# Fitting a nanobody to a HicA toxin

The surface this nanobody covers has two parts: a group of strands where hydrophobic side chains lie beside arginines, and a helix rich in positive charge. It belongs to a bacterial HicA family toxin from a type II toxin-antitoxin system.

Target: MGLTLKLREAERLLRRLGWEQAGDAKDLIWLYRAADGRMLLRTRMSKGRGDMKGNVASKFRAQLRLTEAEMREALADRLNDEDYLALLHRKGLA

Starting nanobody: EVQLVESGGGLVQAGGSLRLSCAASGFTDDDAWMTWYRQAPGKEREWVAAIYGGDGTFYADSVKGRFTISRDNSKNTVYLQMNSLKPEDTAVYYCNVEETADDDEIETYWGQGTQVTVSS

The predicted pose of the binder on its target:
């Protein structure tokens, strides 16, 4: 339950899964888009170095629509962008 | 729990302006995602503009420079100021709110929509 995640790892994960950074310099907004360009999912995270922990990390995971088990697989590089899209389809989200 | 009511739609001449409002009853967090979508007859619903927190704003390319999204947290209301309207902007406009609850459930709310009609 208590997920702690380095911000650099979170950013790397987002890029690997196909999320895109959006917004101006004061926003740390990430978007996940359908193939037709529609915005399907969104999340935020802080810029810079450090950790996300506790509720922040848990909400980040939820916004990616991942269970704790799926998040562990993704962080271990066992869930790539194609797997993620398939997972979203199975969940009715894409 | 959260209910959204859009207002401000109507009939307007091309080149005119409208201001849409989305009033939330209940409560939304300061860090909720609030988004305007629109759907024209015979087309899929498309994203128009989004606001996160009080100042993270995002726009579809087709409306950049003409539309402005803003939020008044004291009234729990999101606005879409639409200037230089074109017939192509004709659609039903929907307000959407997305929050992550304390139990990590994603909660999504939609309004019933408000019609915008731009005549040439």
């Amino acid at each position: 339950m208590g997920l702690t995640l380095k911000l650099r790892e979170a950013e790397r994960l987002l890029r690997r899964l196909g999320w895109e950074q959006a917004g101006d310099a004061k926003d740390l907004i990430w978007l996940y888009r359908a193939a037709d360009g529609r915005m399907l999912l969104r999340t935020r995270m802080s810029k810079g170095r450090g950790d996300m922990k506790g509720n922040v990390a848990s909400k980040f995971r939820a916004q990616l629509r991942l269970t704790e088990a799926e998040m562990r697989e993704a962080l271990a590089d066992r869930l790539n962008d194609e797997d993620y899209l398939a997972l979203l389809h199975r969940k009715g989200l894409a | 729990e959260v209910q959204l009511v859009e207002s401000g739609g109507g009939l307007v001449q091309a080149g005119g302006s409208l201001r849409l409002s989305c009033a939330a009853s209940g409560f939304t967090d300061d860090d909720a995602w609030m988004t305007w979508y629109r759907q024209a007859p015979g087309k899929e619903r498309e994203w128009v503009a989004a606001i996160y927190g009080g100042d993270g704003t995002f726009y579809a390319d087709s409306v950049k420079g003409r539309f402005t999204i803003s939020r008044d947290n004291s009234k729990n209301t999101v606005y879409l100021q639409m200037n230089s309207l074109k017939p192509e902007d004709t659609a039903v406009y929907y307000c959407n709110v997305e929050e992550t609850a304390d139990d990590d459930e994603i909660e999504t709310y939609w309004g019933q929509g408000t019609q915008v009609t731009v005549s040439s």

All structures and binding effects here are computed, not measured. Numbering runs sequentially along each chain, without an antibody scheme. Each step edits the best design so far and is compared with it. Edited residues are always the binder's, and the residues they touch are the target's.

## CDR3 and the helix

Problem: Step 1 makes T100S and I106R in CDR3. Thr100 packs on Lys59 and hydrogen-bonds to Gln63, while Ile106 lies against Gln63 and Arg65. Would the variant bind better or worse?

Solution: Far worse, by prediction, with no reliable pose. An arginine beside the target's Arg65 may be repelled, and serine offers less packing surface.

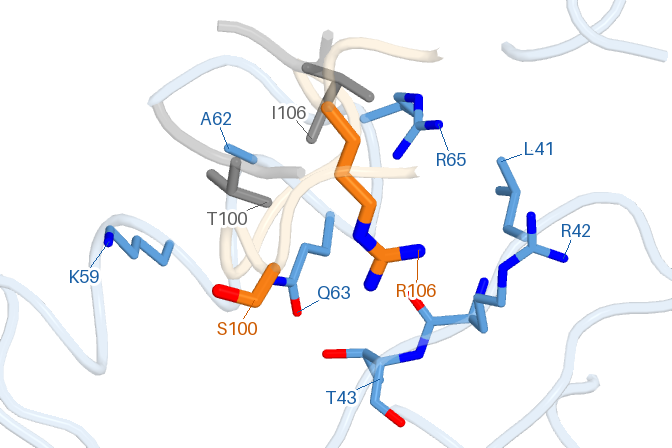
I106R and T100S near target Lys59, Gln63 and Arg65, laid onto the earlier pose, with old side chains gray, new ones orange and target residues blue. Only one of the repeated predictions is pictured each time, with dashes for its possible hydrogen bonds; only those that persist from model to model count as bonds in the text.

Problem: Step 2 replaces the same residues with T100E and I106A. How would you characterise the outcome?

Solution: Predicted binding is severely impaired, and the model cannot place the binder confidently. Glutamate might have paired with Lys59, but any gain seems outweighed, perhaps by losing isoleucine's bulk.

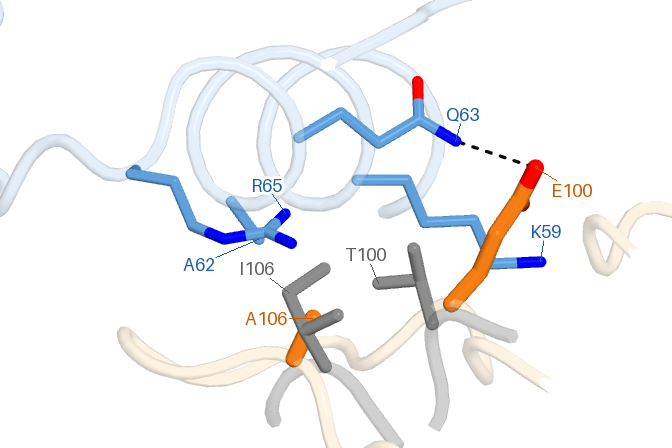
T100E and I106A beside target Lys59, Ala62, Gln63 and Arg65.

## CDR1, CDR2 and the strands

Problem: Step 3 makes W33I and T35V in CDR1. Trp33 rests on Ile29 and Arg42, and Thr35 only grazes Arg42. Which way does affinity shift?

Solution: Upward, in the prediction, and both edits carry forward. Ile33 keeps the old partners, adds Thr43 and Arg44, and makes a backbone hydrogen bond to Arg42. Val35 packs on Met39 and Arg42. Compact hydrophobic side chains probably let the loop settle against the strands, though the credit cannot be divided.

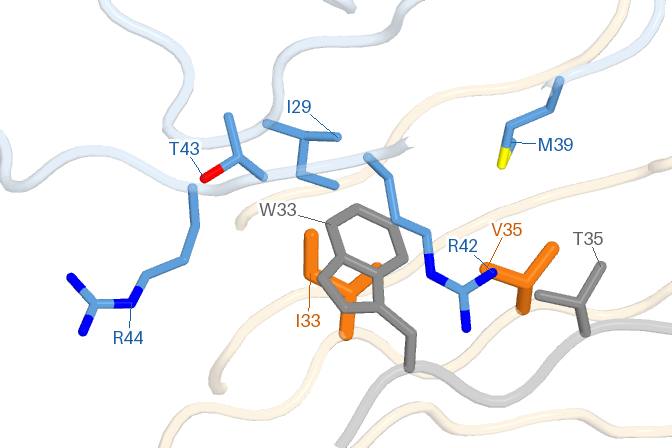
W33I and T35V with target Ile29, Met39 and Arg42 to Arg44.

Problem: Step 4 pairs Y52H in CDR2 with I106L. Tyr52 packs on Leu28, Ile29 and Arg44, and Ile106 on Ala62, Gln63 and Arg65. Good or bad for binding?

Solution: Bad, as modelled. His52 hydrogen-bonds to Arg44 and the Asp27 backbone but leaves Leu28. Leu106 leaves Ala62, and the binder's Thr100 loses its bond to Gln63. The new hydrogen bonds apparently do not repay these losses.

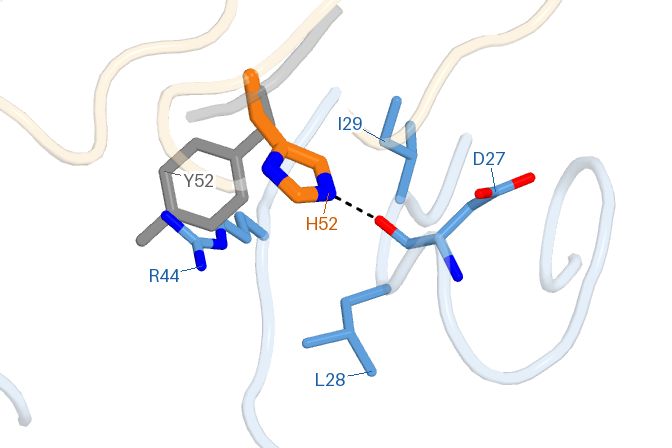
Y52H among target Asp27, Leu28, Ile29 and Arg44.

## The edges and middle of the interface

Problem: Step 5 makes F58S in CDR2 and D104L in CDR3. Phe58 covers Ala22, Gly23 and Leu31. Asp104 forms a salt bridge with Arg61, hydrogen-bonds to the target's Ser58 and touches Ala62. Better or worse?

Solution: Far worse, with no dependable predicted complex. Removing an aromatic contact at one edge and a charge pair at the other probably loosens both.

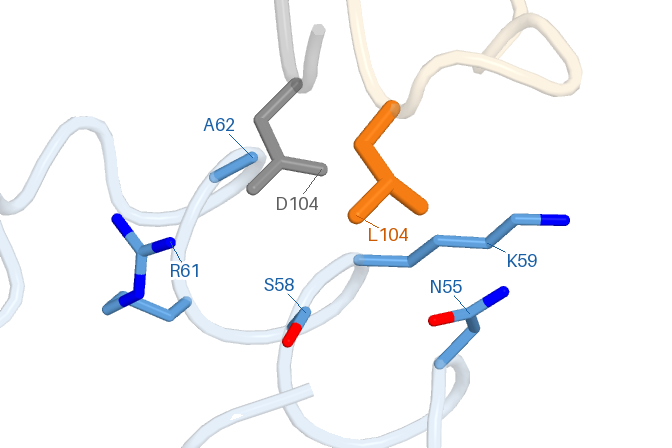
D104L near target Ser58, Arg61 and Ala62.

Problem: Step 6 tries G56L in CDR2, where glycine brushes Ile29, and T100F, replacing the threonine on Lys59 and Gln63. What happens to binding?

Solution: It is predicted to be badly impaired, and no convincing pose emerges. Either larger side chain might crowd its site.

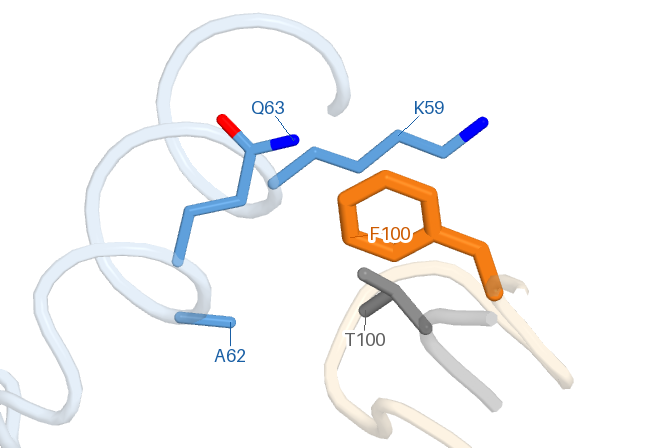
T100F beside target Lys59, Ala62 and Gln63.

Problem: Step 7 makes V35Y and, in CDR3, V97Y. Val35 sits on Met39 and Arg42, while Val97 hardly reaches Arg42. Where does affinity go?

Solution: Sharply downward in the model, which finds no settled arrangement. The tyrosines may be too large for the space around Arg42.

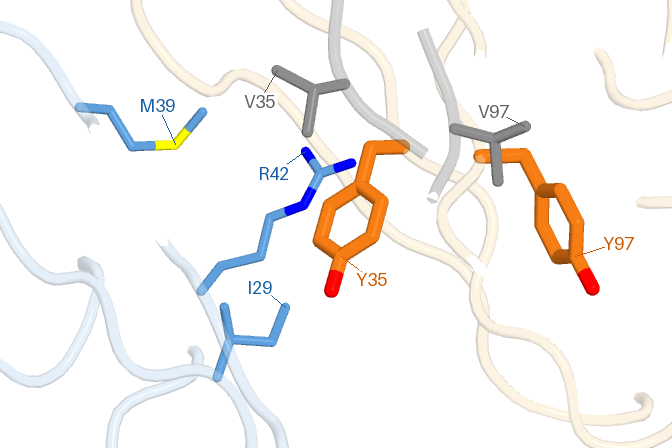
V35Y and V97Y near target Ile29, Met39 and Arg42.

Problem: Step 8 combines I33P and D104Y. Ile33 lies on the strands with its backbone bonded to Arg42, and Asp104 pairs with Arg61. Good or bad?

Solution: Very bad, by prediction, and the pose becomes uncertain. Proline restricts the backbone and lacks an amide hydrogen, which may disturb the strand contact. Tyrosine cannot replace the salt bridge.

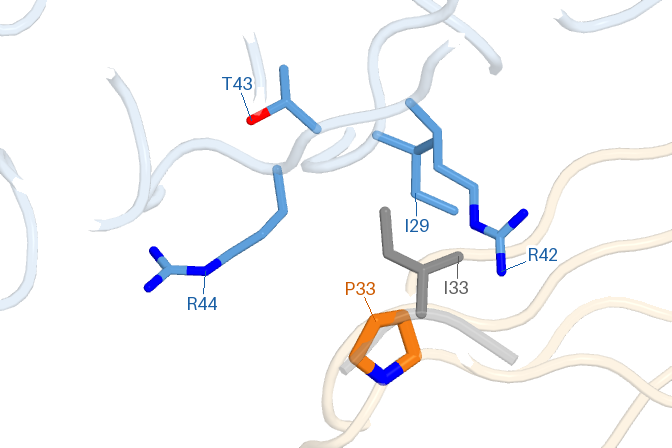
I33P laid onto the earlier pose, with target Ile29 and Arg42 to Arg44.

Problem: Step 9 makes V35T and E98Q. Val35 touches Met39 and Arg42, and Glu98 in CDR3 forms salt bridges with Arg42 and Arg65. Would this bind better or worse?

Solution: Far worse, as computed, without a trustworthy pose. Both edits roughly preserve shape, pointing to chemistry. The starting design docked with Thr35, so the lost negative charge is the likelier cause.

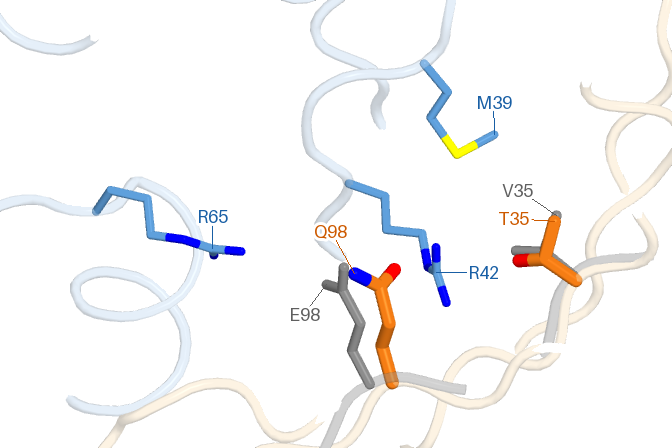
E98Q and V35T laid onto the earlier pose, near target Met39, Arg42 and Arg65.

Problem: Step 10 makes D29K in CDR1 and N96L in CDR3. The binder's Asp29 pairs with Lys59, and Asn96 hydrogen-bonds to Arg42. How does binding fare?

Solution: The prediction is heavily impaired binding, with no clear docking position. Lysine likely turns attraction into repulsion, and leucine's side chain cannot hydrogen-bond.

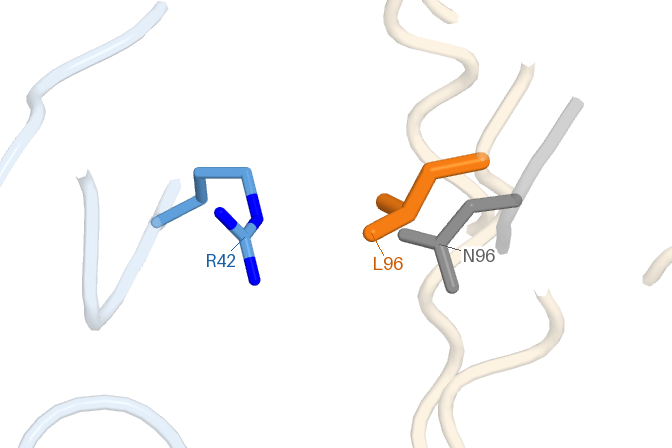
N96L beside target Arg42.

## The Asp27 loop and the helix face

Problem: Step 11 makes Y52R and G56L. Tyr52 lies over Leu28, Ile29 and Arg44, and Gly56 skims Ile29. Which way does affinity move?

Solution: Steeply downward, by prediction. Arg52 hydrogen-bonds to the backbones of Leu28 and Met45, Leu56 packs on Asp27, and the binder's Asp29 pairs with Arg44. However, Arg52 also sits near Arg44, and that repulsion may outweigh the gains.

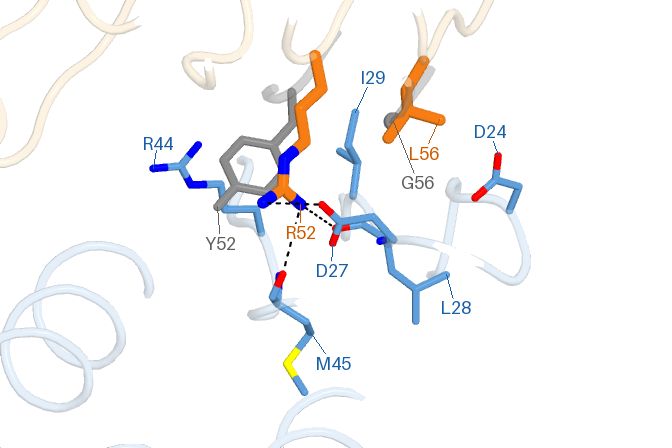
Y52R and G56L near target Asp27, Leu28, Ile29, Arg44 and Met45.

Problem: Step 12 makes G56S, at the glycine that skims Ile29, and E107K, at a CDR3 glutamate with no lasting target contact. Good or bad?

Solution: Good, as modelled, and both edits are kept. Ser56 lightly touches Asp27, Leu28 and Ile29, while Lys107 finds no steady partner. Such faint contacts do not explain the gain.

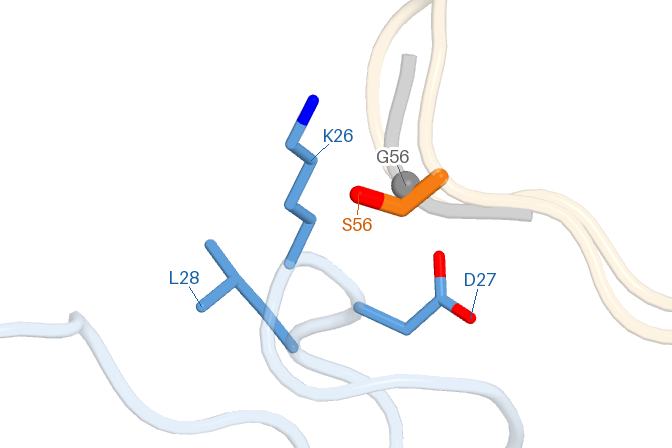
G56S beside target Lys26, Asp27 and Leu28.

Problem: Step 13 makes A32H in CDR1 and T100L. Ala32 has no steady partner, and Thr100 touches Lys59 and bonds to Gln63. Better or worse?

Solution: Better, by prediction, so both carry forward. His32 grazes Lys59, and Leu100 packs on the target's Ser58 and Lys59. The binder's Asp31 gains a backbone hydrogen bond to Lys59 and Glu98 bonds to Gln63, although Asp104 now nears the like-charged Glu68. Leucine may fit the helix where serine, glutamate and phenylalanine do not, but each came with another edit.

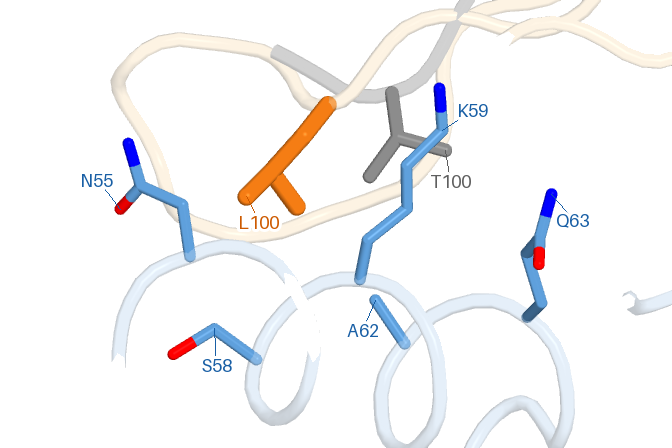
T100L near target Ser58, Lys59, Ala62 and Gln63.

Problem: Step 14 makes Y52I and E98G. Tyr52 covers Leu28, Ile29 and Arg44, while Glu98 engages Arg42, Gln63 and Arg65. What is the outcome?

Solution: Modelled binding is greatly impaired, and no credible pose remains. Glycine removes the central salt bridges, and isoleucine may not match tyrosine's broad ring.

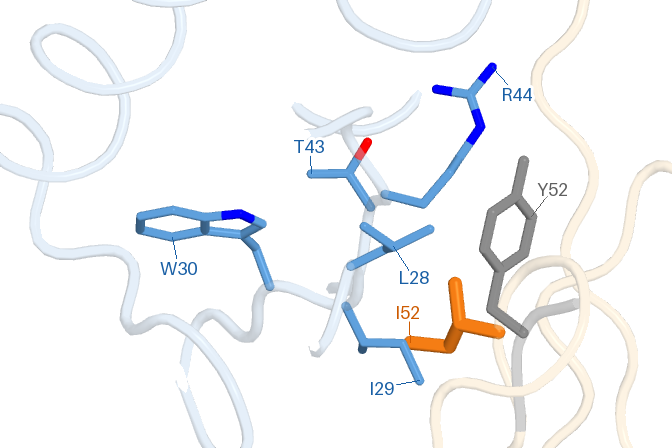
Y52I laid onto the earlier pose, near target Leu28, Ile29 and Arg44.

## CDR2 along the rim

Problem: Step 15 makes S56G and T57N. Ser56 now packs on Asp27, Leu28 and Ile29 and bonds to the Leu28 backbone, while Thr57 brushes Asp27. Does affinity rise or fall?

Solution: Neither; predicted affinity is about the same, and the edits are not kept. Gly56 and Asn57 make only glancing contacts, and the binder's Asp55 approaches the like-charged Asp27. The serine's hydrogen bond seems dispensable, unless asparagine compensates.

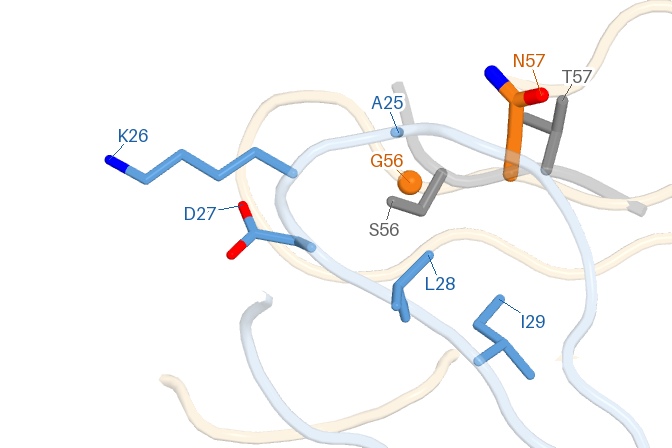
S56G and T57N along target Ala25 to Ile29.

Problem: Step 16 makes A50F and F58S. Ala50 just reaches Ile29, and Phe58 packs on Ala22, Gly23, Leu31 and Arg33. Good or bad?

Solution: Bad, as computed. Phe50 packs on Ile29, Leu31 and Met39, but the binder's Ser58 only skims Ala22 and Gly23. The new ring apparently cannot substitute for the old one.

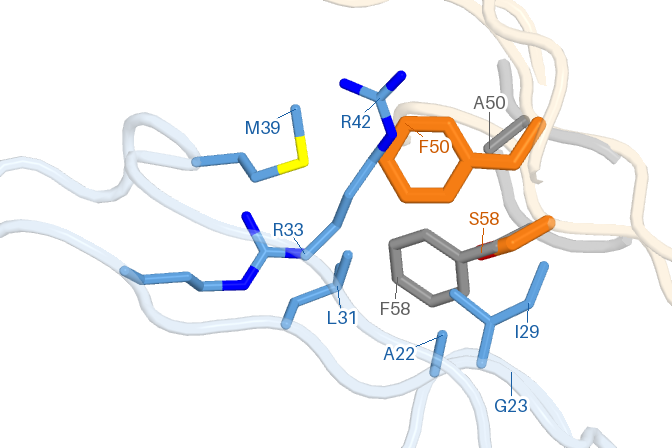
F58S and A50F near target Ala22, Gly23, Ile29, Leu31 and Met39.

Problem: Step 17 makes F58W, replacing that same phenylalanine, and I106L, replacing the isoleucine on Ala62, Gln63 and Arg65. Better or worse?

Solution: Neither; the prediction is about level, and the best design so far stands. Trp58 packs on Ala22, Leu31 and Met39, and Leu106 loses Arg65. The binder's Asp31 gains a salt bridge with Lys59, and framework Trp47 adds contacts with Leu31 and the Met39 backbone. Gains and losses may cancel.

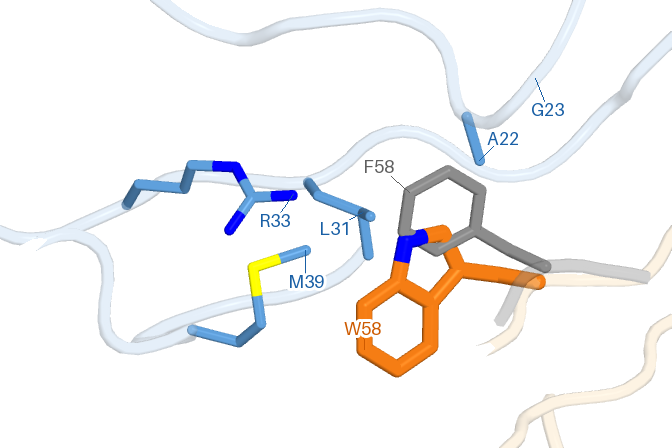
F58W among target Ala22, Gly23, Leu31, Arg33 and Met39.

## What this target wants

The best design overall comes from step 13 and carries A32H, W33I, T35V, G56S, T100L and E107K. It is predicted to bind far better than the start, with a confidently modelled interface.

Final nanobody: EVQLVESGGGLVQAGGSLRLSCAASGFTDDDHIMVWYRQAPGKEREWVAAIYGGDSTFYADSVKGRFTISRDNSKNTVYLQMNSLKPEDTAVYYCNVEELADDDEIKTYWGQGTQVTVSS

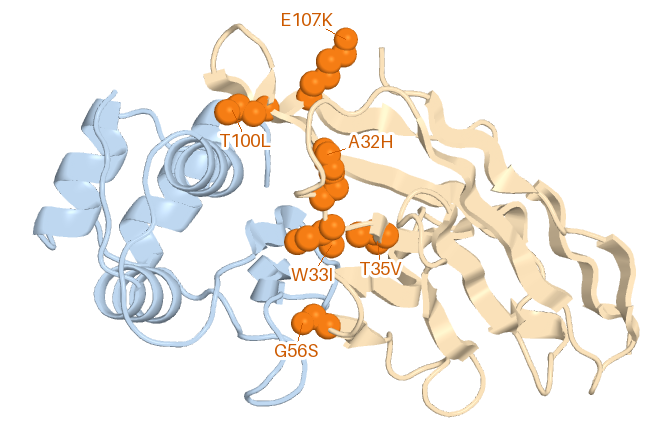
The final complex, with the target pale blue, the binder pale orange and side chains that differ from the start as orange spheres.

Every step changes a pair of residues, so single-position lessons are inferences. On the target's strands, the predictions favor compact hydrophobic binder residues, Ile33 and Val35, flanked by Trp47, Tyr52 and an aromatic ring at 58. Binder position 56 does best small. Against the helix, they favor mid-sized aliphatic side chains, Leu100 and Ile106.

They also favor keeping the binder's polar partners for the target's arginines: Glu98 between Arg42 and Arg65, Asn96 on Arg42, Asp104 on Arg61 and Asp31 on Arg44. They disfavor removing the acids at 98 and 104, adding positive charge beside the target's own, putting proline at 33, and placing bulky rings at 35, 97 or 100.